Swaps in a minibinder against a bacterial glutaredoxin domain-containing protein

Target sequence: MEAKVIIYGTEECPFAKKAREAYGDKAVFYNVTEDPEKLREMLVYSKGVQRVPVIVEKEEVTGQAEGDPLVRATVSIGYGGT

Starting binder sequence: SSKRLRARIARIARLLKRLKKEQDPEDDTMSARILNAGHIIKRLKKEAKKLGDKEALKLVRALERDHDNLVNEFLRRARRLRQ

Here is the predicted structure of the unmutated complex.
């Protein structure tokens, strides 16, 4: 099973670090300042909002087609904490 | 092989047409579907280059442009929803 959580952020962002610690090995992290393709991916999930971190939680949905998986993406922008 | 590669290219071309028709920024499955198509196109590009199949590479580059247009339209619609 592939990682169900994606964290897009910067290496120095405290909120991205908090999210990486909370999700552990269930998450993959991408540094968007060094990777324009990952920044573009981030923007597709955030629907154009250019703020970090962007945390994507994936959930499979019934009705998957080959090469076109139905995956619900729950997106959080800014690791909003208390 | 080149034949299998071109069949995969044709399948992704059909997928992009479907995504263009169905795209909806309020559908929380769309971002992952759009990005998955992009990842497949990148893999097909690598395969076309490895095989030296110039015609397949030309087709994949057209798919890259179509995908880029799909992303731009998706983001444009999403921006409109925020206004």
């Amino acid at each position: 099973m592939e990682a169900k959580v994606i964290i897009y952020g910067t290496e120095e962002c405290p909120f991205a670090k908090k999210a990486r610690e909370a999700y552990g090995d269930k998450a993959v992290f991408y540094n968007v300042t060094e990777d324009p393709e990952k920044l573009r991916e981030m923007l597709v999930y955030s629907k154009g909002v250019q703020r970090v971190p962007v945390i994507v939680e994936k959930e499979e949905v019934t009705g998957q087609a080959e090469g076109d998986p139905l995956v619900r993406a729950t997106v959080s922008i800014g690791y909003g904490g208390t | 092989s080149s034949k299998r590669l071109r069949a995969r290219i044709a399948r992704i071309a059909r997928l992009l047409k479907r995504l263009k028709k169905e795209q909806d920024p309020e559908d929380d499955t769309m971002s992952a579907r759009i990005l998955n198509a992009g990842h497949i196109i990148k893999r097909l590009k690598k395969e076309a280059k490895k095989l030296g199949d110039k015609e397949a590479l030309k087709l994949v580059r057209a798919l890259e442009r179509d995908h880029d247009n799909l992303v731009n339209e998706f983001l444009r619609r999403a921006r409109r929803l925020r206004q």

All structures here were computed, and every verdict on whether a swap helped, hurt or preserved binding is a prediction rather than a measurement.

Round 1. L35F, V71I and R82L were made together in the starting binder. Leu35, in its second helix, lay against target Glu41, Val44 and Tyr45. In its third helix, Val71 touched target Arg40 and Val44, while Arg82 touched target Val49 and hydrogen-bonded to the Lys47 backbone. The combination was predicted to be highly detrimental to binding. Phe35 kept the same partners, but Ile71 lost Val44, Leu82 could not form the hydrogen bond, and binder Asp28 lost target Arg72 and Ala73. The added bulk may have unseated the binder, and the starting sequence remained the working design.

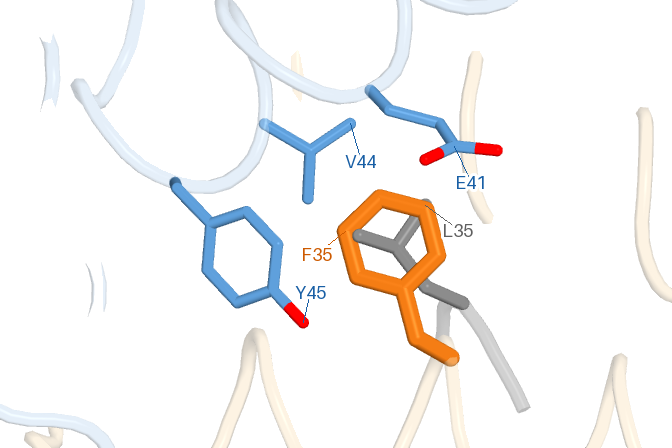
L35F beside target Glu41, Val44 and Tyr45, with the old side chain gray, the new one orange and the target's residues blue. Each close-up shows one of several predicted models, with close polar atoms joined by dashes; the text follows the consensus of the predictions, so the two can differ.

Round 2. D28F and N36Y accompanied R82L. The binder's loop residue Asp28 had a salt bridge to target Arg72 and a backbone-to-backbone hydrogen bond with Ala73. Asn36, in the second helix, touched target Pro69 and bonded to the Gly67 backbone. Modeling suggested that the binder lost affinity, and the swaps were dropped. The new side chains still touched target Arg72, Pro69 and Val49, but the polar bonds at all three positions were gone. Nonpolar contact apparently did not compensate.

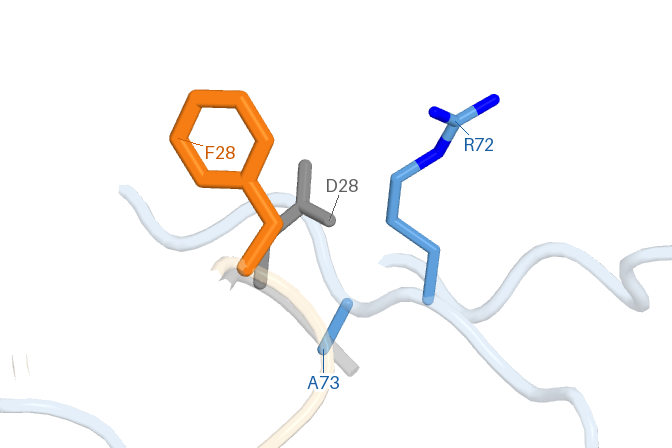
D28F with target Arg72 and Ala73.

Round 3. D68A replaced an aspartate in the binder's third helix that formed a salt bridge with target Arg40. The predicted grip neither tightened nor loosened, and the working design stood. Ala68 made no lasting contact, so the bridge seemed to contribute little, as is common for charge pairs exposed to water.

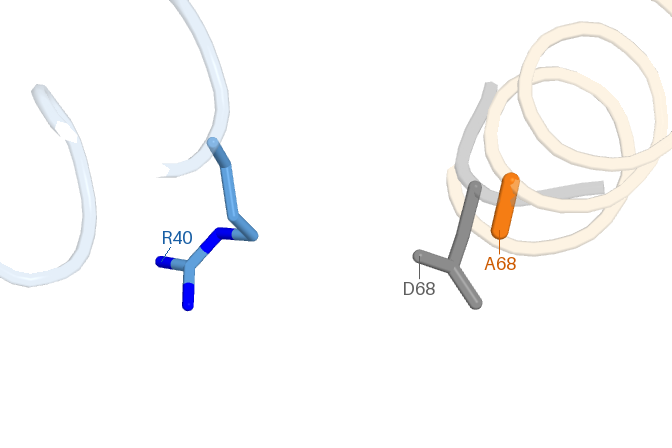
D68A with target Arg40.

Round 4. S31I changed a serine early in the binder's second helix that touched target Val44 and Tyr45 and hydrogen-bonded to the Val44 backbone. The variant was predicted to underperform the working design and was set aside. Ile31 kept both neighbors and added target Lys47, but lacked the hydrogen bond. Binder Asp28 left target Arg72 and Ala73 for Lys47 and Val75, suggesting that the branched side chain displaced the nearby loop.

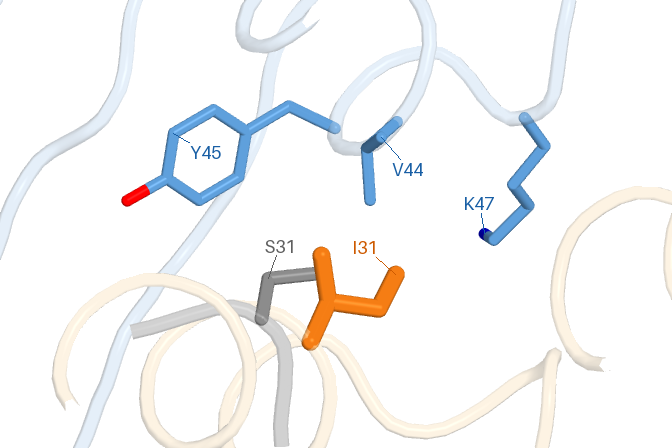
S31I with target Val44, Tyr45 and Lys47.

Round 5. R18S, R33K and L75M came together. Binder Arg18, in the first helix, had no persistent target partner. Arg33, in the second, formed a salt bridge with target Asp68, and Leu75, in the third, rested on target Lys47. The set was judged likely to harm binding and was not kept. Ser18 and Lys33 made no stable contact, Met75 moved to target Leu43 and Val44, and binder Asp28 again lost Arg72 and Ala73. Lysine preserved the charge without preserving the bridge, perhaps because it is shorter than arginine.

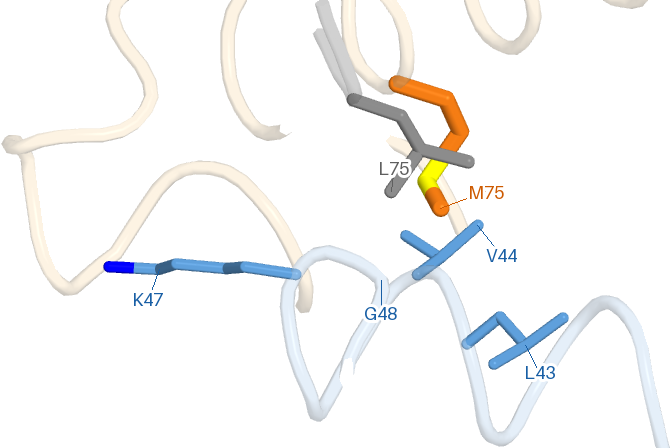
L75M with target Leu43, Val44, Lys47 and Gly48.

Round 6. S31P, H67W and L75Y were combined. Binder Ser31 had bonded to target Val44 and Leu75 had touched Lys47, while His67, in the third helix, had no regular partner. Modeling suggested that the binder gained affinity, and this became the working design. Pro31 touched target Tyr45, Trp67 lay against Arg40, and Tyr75 covered Leu43, Lys47 and Gly48. Binder Ile34 also reached target Val44. Aromatic rings suit the long stems of arginine and lysine, and proline is well tolerated near the start of a helix. Any of these could have helped, since none was tested alone.

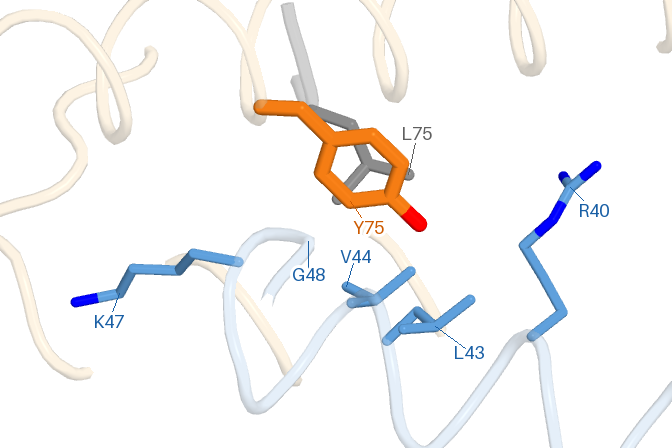
L75Y with target Arg40, Leu43, Val44, Lys47 and Gly48.

Round 7. A32V enlarged an alanine in the binder's second helix that touched target Val71. The modeled grip tightened, and the swap joined the working design. Val32 contacted both Tyr45 and Val71 of the target, so its two extra methyl groups probably filled a hydrophobic gap between them. Binder Leu15, Pro25 and Arg33 also gained contacts, with target Glu66, Lys47 and Ala65 respectively.

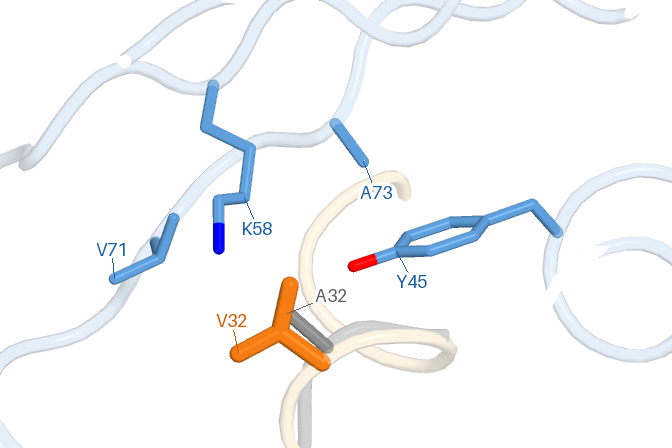
A32V with target Tyr45, Lys58, Val71 and Ala73.

Round 8. E55K reversed the charge of a residue in the binder's third helix that did not engage the target. The variant was predicted to match the working design, which was retained. Lys55 found no partner either, and was presumably too distant for its charge to matter.

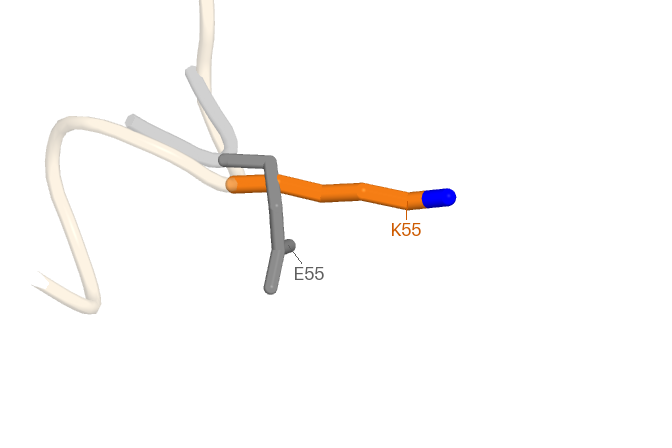
E55K, with no target residue close enough to draw.

Round 9. D28W, P31I and V32Y altered the binder's loop and the start of its second helix. Asp28 had held target Arg72 and Ala73, Pro31 had touched Tyr45, and Val32 had spanned Tyr45 and Val71. The trio was expected to be severely detrimental to binding and was discarded. The variant could not be placed reliably on the target, leaving no new contacts to interpret. Three larger side chains so close together may have overfilled the site.

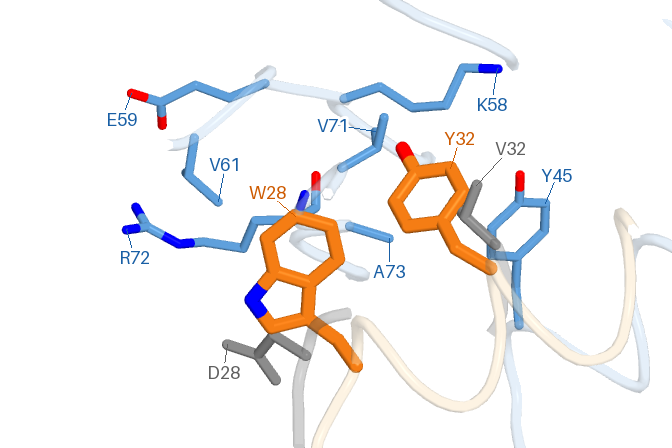
D28W and V32Y, laid onto the earlier design's pose, near target Tyr45, Val71, Arg72 and Ala73.

Round 10. D28R, L35V and Y75E were tried together. Binder Asp28 had met target Arg72 and Ala73, Leu35 had lain against Glu41, Val44 and Tyr45, and Tyr75 had covered Leu43, Lys47 and Gly48. Modeling suggested that the binder retained its affinity, and the working design was unchanged. Arg28 kept the backbone bond to Ala73 despite sitting near the like-charged Arg72. Val35 kept all three partners, and Glu75 lost only Leu43. The backbone bond may matter more than the charge at position 28, although gains and losses among these swaps could have canceled.

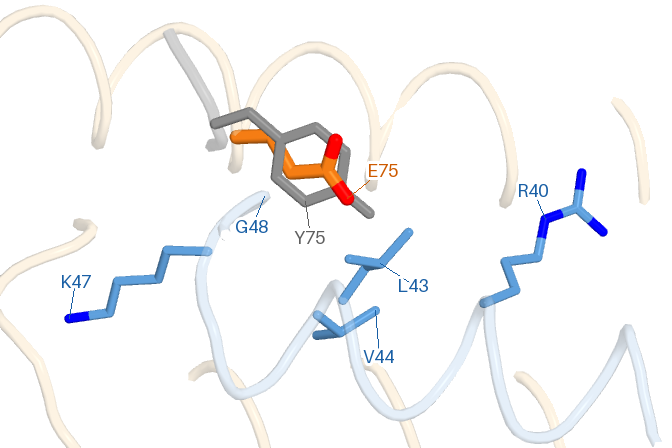
Y75E with target Arg40, Leu43, Val44, Lys47 and Gly48.

Round 11. D28E, R33F and A78M came next. Binder Asp28 had held target Arg72 and Ala73, Arg33 now touched Ala65 and formed a salt bridge with Glu66, and Ala78, in the third helix, touched Lys47. The predicted grip loosened sharply, and the swaps were rejected. Glu28 made no lasting contact, Phe33 lay on target Asp68 and Pro69 instead, and Met78 stayed on Lys47. Losing both the loop's backbone bond and a positive charge facing an acidic stretch was a plausible cause.

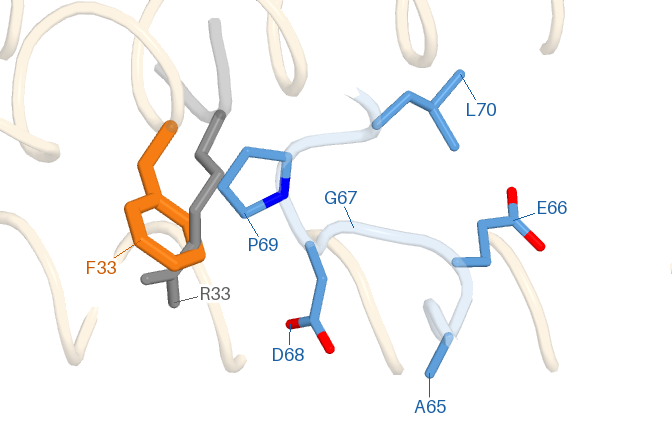
R33F with the target loop from Ala65 to Leu70.

Round 12. K58R exchanged basic residues in the binder's third helix, where the lysine had no regular target contact. The variant was expected to bind about as well as the working design and was not adopted. Arg58 also stayed clear of the target, which probably explained the indifference.

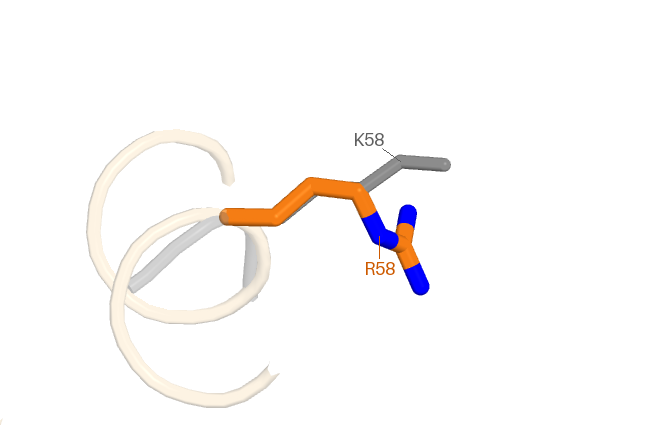
K58R, with no target residue near enough to show.

Round 13. R18K, P25Y and N36R were introduced together. Binder Arg18 had no stable partner, Pro25 in the loop lay against target Lys47 and bonded to it through the backbone, and Asn36 now only grazed target Asp68. The set was predicted to be strongly detrimental and was abandoned. Yet Lys18 gained a salt bridge to target Glu66, and Arg36 touched Asp68 and bonded to the Pro69 backbone. Tyr25 kept the hydrogen bond but lost the packing, and binder Ile34 left target Val44. These contacts did not readily explain so large a drop, though removing proline may have made the loop too flexible.

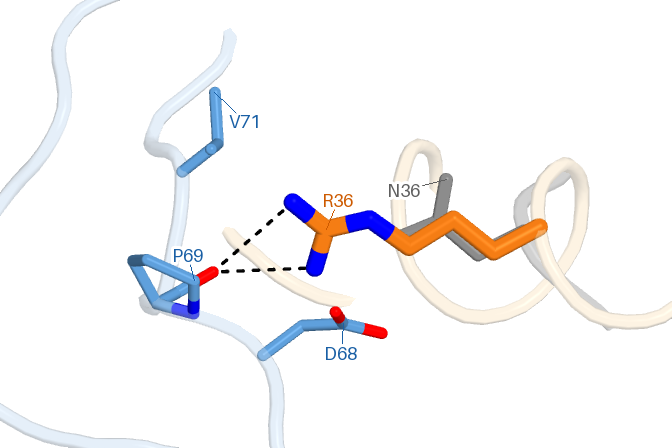
N36R with target Asp68, Pro69 and Val71.

Round 14. A10R put a long, charged side chain in the binder's first helix, where alanine had not engaged the target. Modeling suggested that affinity was preserved, and the working design stayed. Arg10 gained no partner, consistent with a position outside the interface. Binder Pro25 lost its packing against target Lys47 at no evident cost.

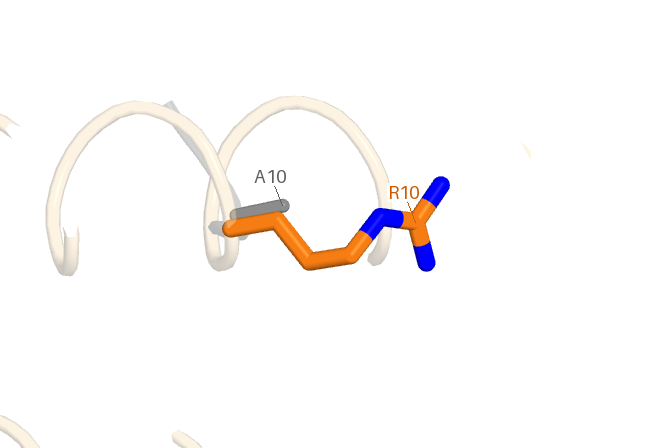
A10R, with no target residue within drawing range.

Round 15. I34D and K42N, both in the binder's second helix, were combined with R82L. Ile34 had touched target Val44, Lys42 had formed a salt bridge with Glu37, and Arg82 had only brushed Ser46, Lys47 and Val49. The computed grip loosened greatly, and nothing was carried forward. No dependable bound arrangement emerged. Placing a charge against hydrophobic Val44 was a likely problem, but the lost salt bridge and Leu82 could also have contributed.

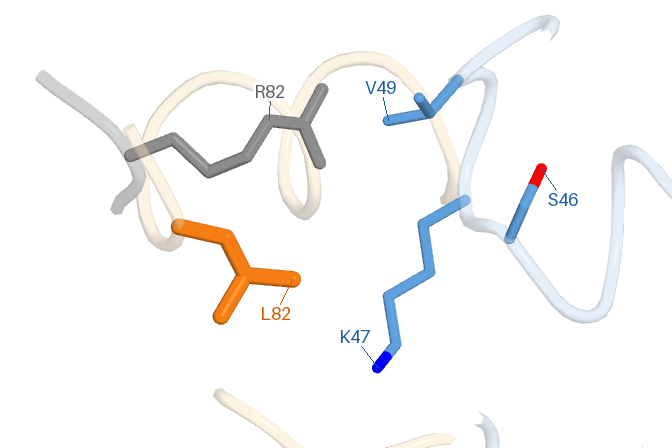
R82L, laid onto the earlier design's pose, with target Ser46, Lys47 and Val49.

Round 16. L35Y alone replaced the binder leucine lying against target Glu41, Val44 and Tyr45. The variant was predicted to underperform the working design and was not kept. Tyr35 lost Tyr45 and the binder shifted, with Pro25 and Asp28 losing their packing against target Lys47 and Arg72. A new salt bridge from binder Arg18 to target Asp68 did not make up the loss. The ring was probably too large, which fits the phenylalanine of round 1 and the tolerated valine of round 10.

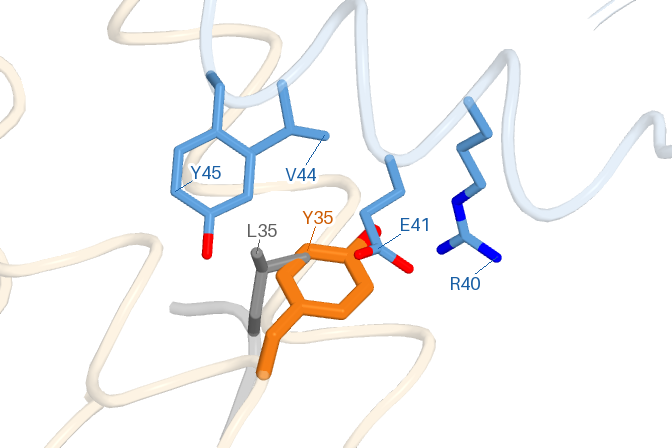
L35Y with target Arg40, Glu41, Val44 and Tyr45.

Round 17. D68T replaced the binder aspartate that still paired with target Arg40. The swap was likely neutral for binding according to the model, and the working design stood. Thr68 made no persistent contact, supporting the inference from round 3 that this salt bridge was dispensable.

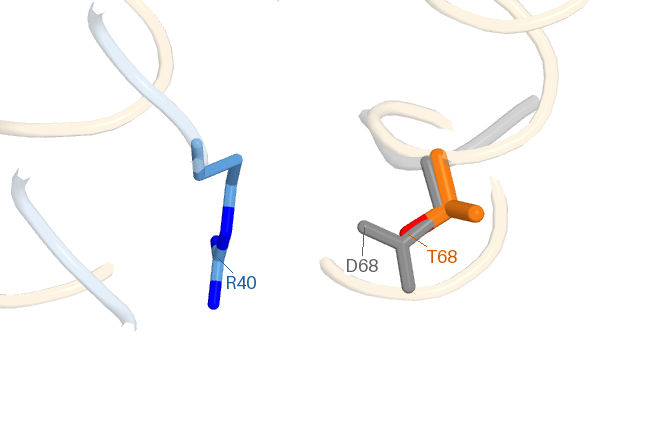
D68T with target Arg40.

The best design overall was that of round 7, carrying S31P, A32V, H67W and L75Y. It was predicted to bind far better than the starting binder, with a confidently modeled interface.

Final binder sequence: SSKRLRARIARIARLLKRLKKEQDPEDDTMPVRILNAGHIIKRLKKEAKKLGDKEALKLVRALERDWDNLVNEFYRRARRLRQ

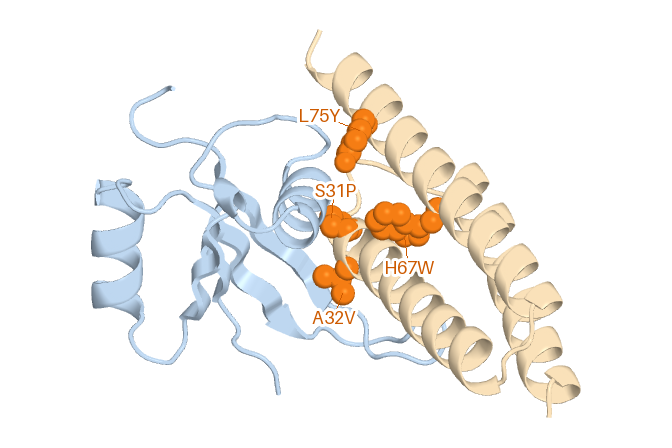
The final complex, with the target pale blue, the binder pale orange and the side chains that differ from the start shown as orange spheres.

The predictions favored compact nonpolar side chains on the binder's second helix, facing target Val44, Tyr45 and Val71. Valine at position 32 was the only gain traced to a single swap. Around it sat Pro31, Ile34 and Leu35, with valine apparently acceptable at 35. On the third helix, the preferred design placed Trp67 against target Arg40 and Tyr75 over Leu43, Lys47 and Gly48, though these arrived together with Pro31, and a variant with glutamate at 75 held level.

At the edges, the predictions favored keeping the binder's loop in place, with Pro25 at target Lys47 and the backbone of residue 28 bonded to target Ala73, as it was with aspartate or arginine. Binder Arg33 and Lys42 supplied positive charges for target Glu66 and Glu37 and appeared worth keeping, although neither was changed alone. Binder positions 10, 55, 58 and 68 tolerated the swaps tried.

The clearest things to avoid were isoleucine at binder position 31 and an aromatic ring at 35, with S31I and L35Y each predicted to weaken binding on its own. Aromatics at 28 or 32, aspartate at 34 and leucine at 82 were suspect on weaker evidence, having appeared only in combinations that fared poorly.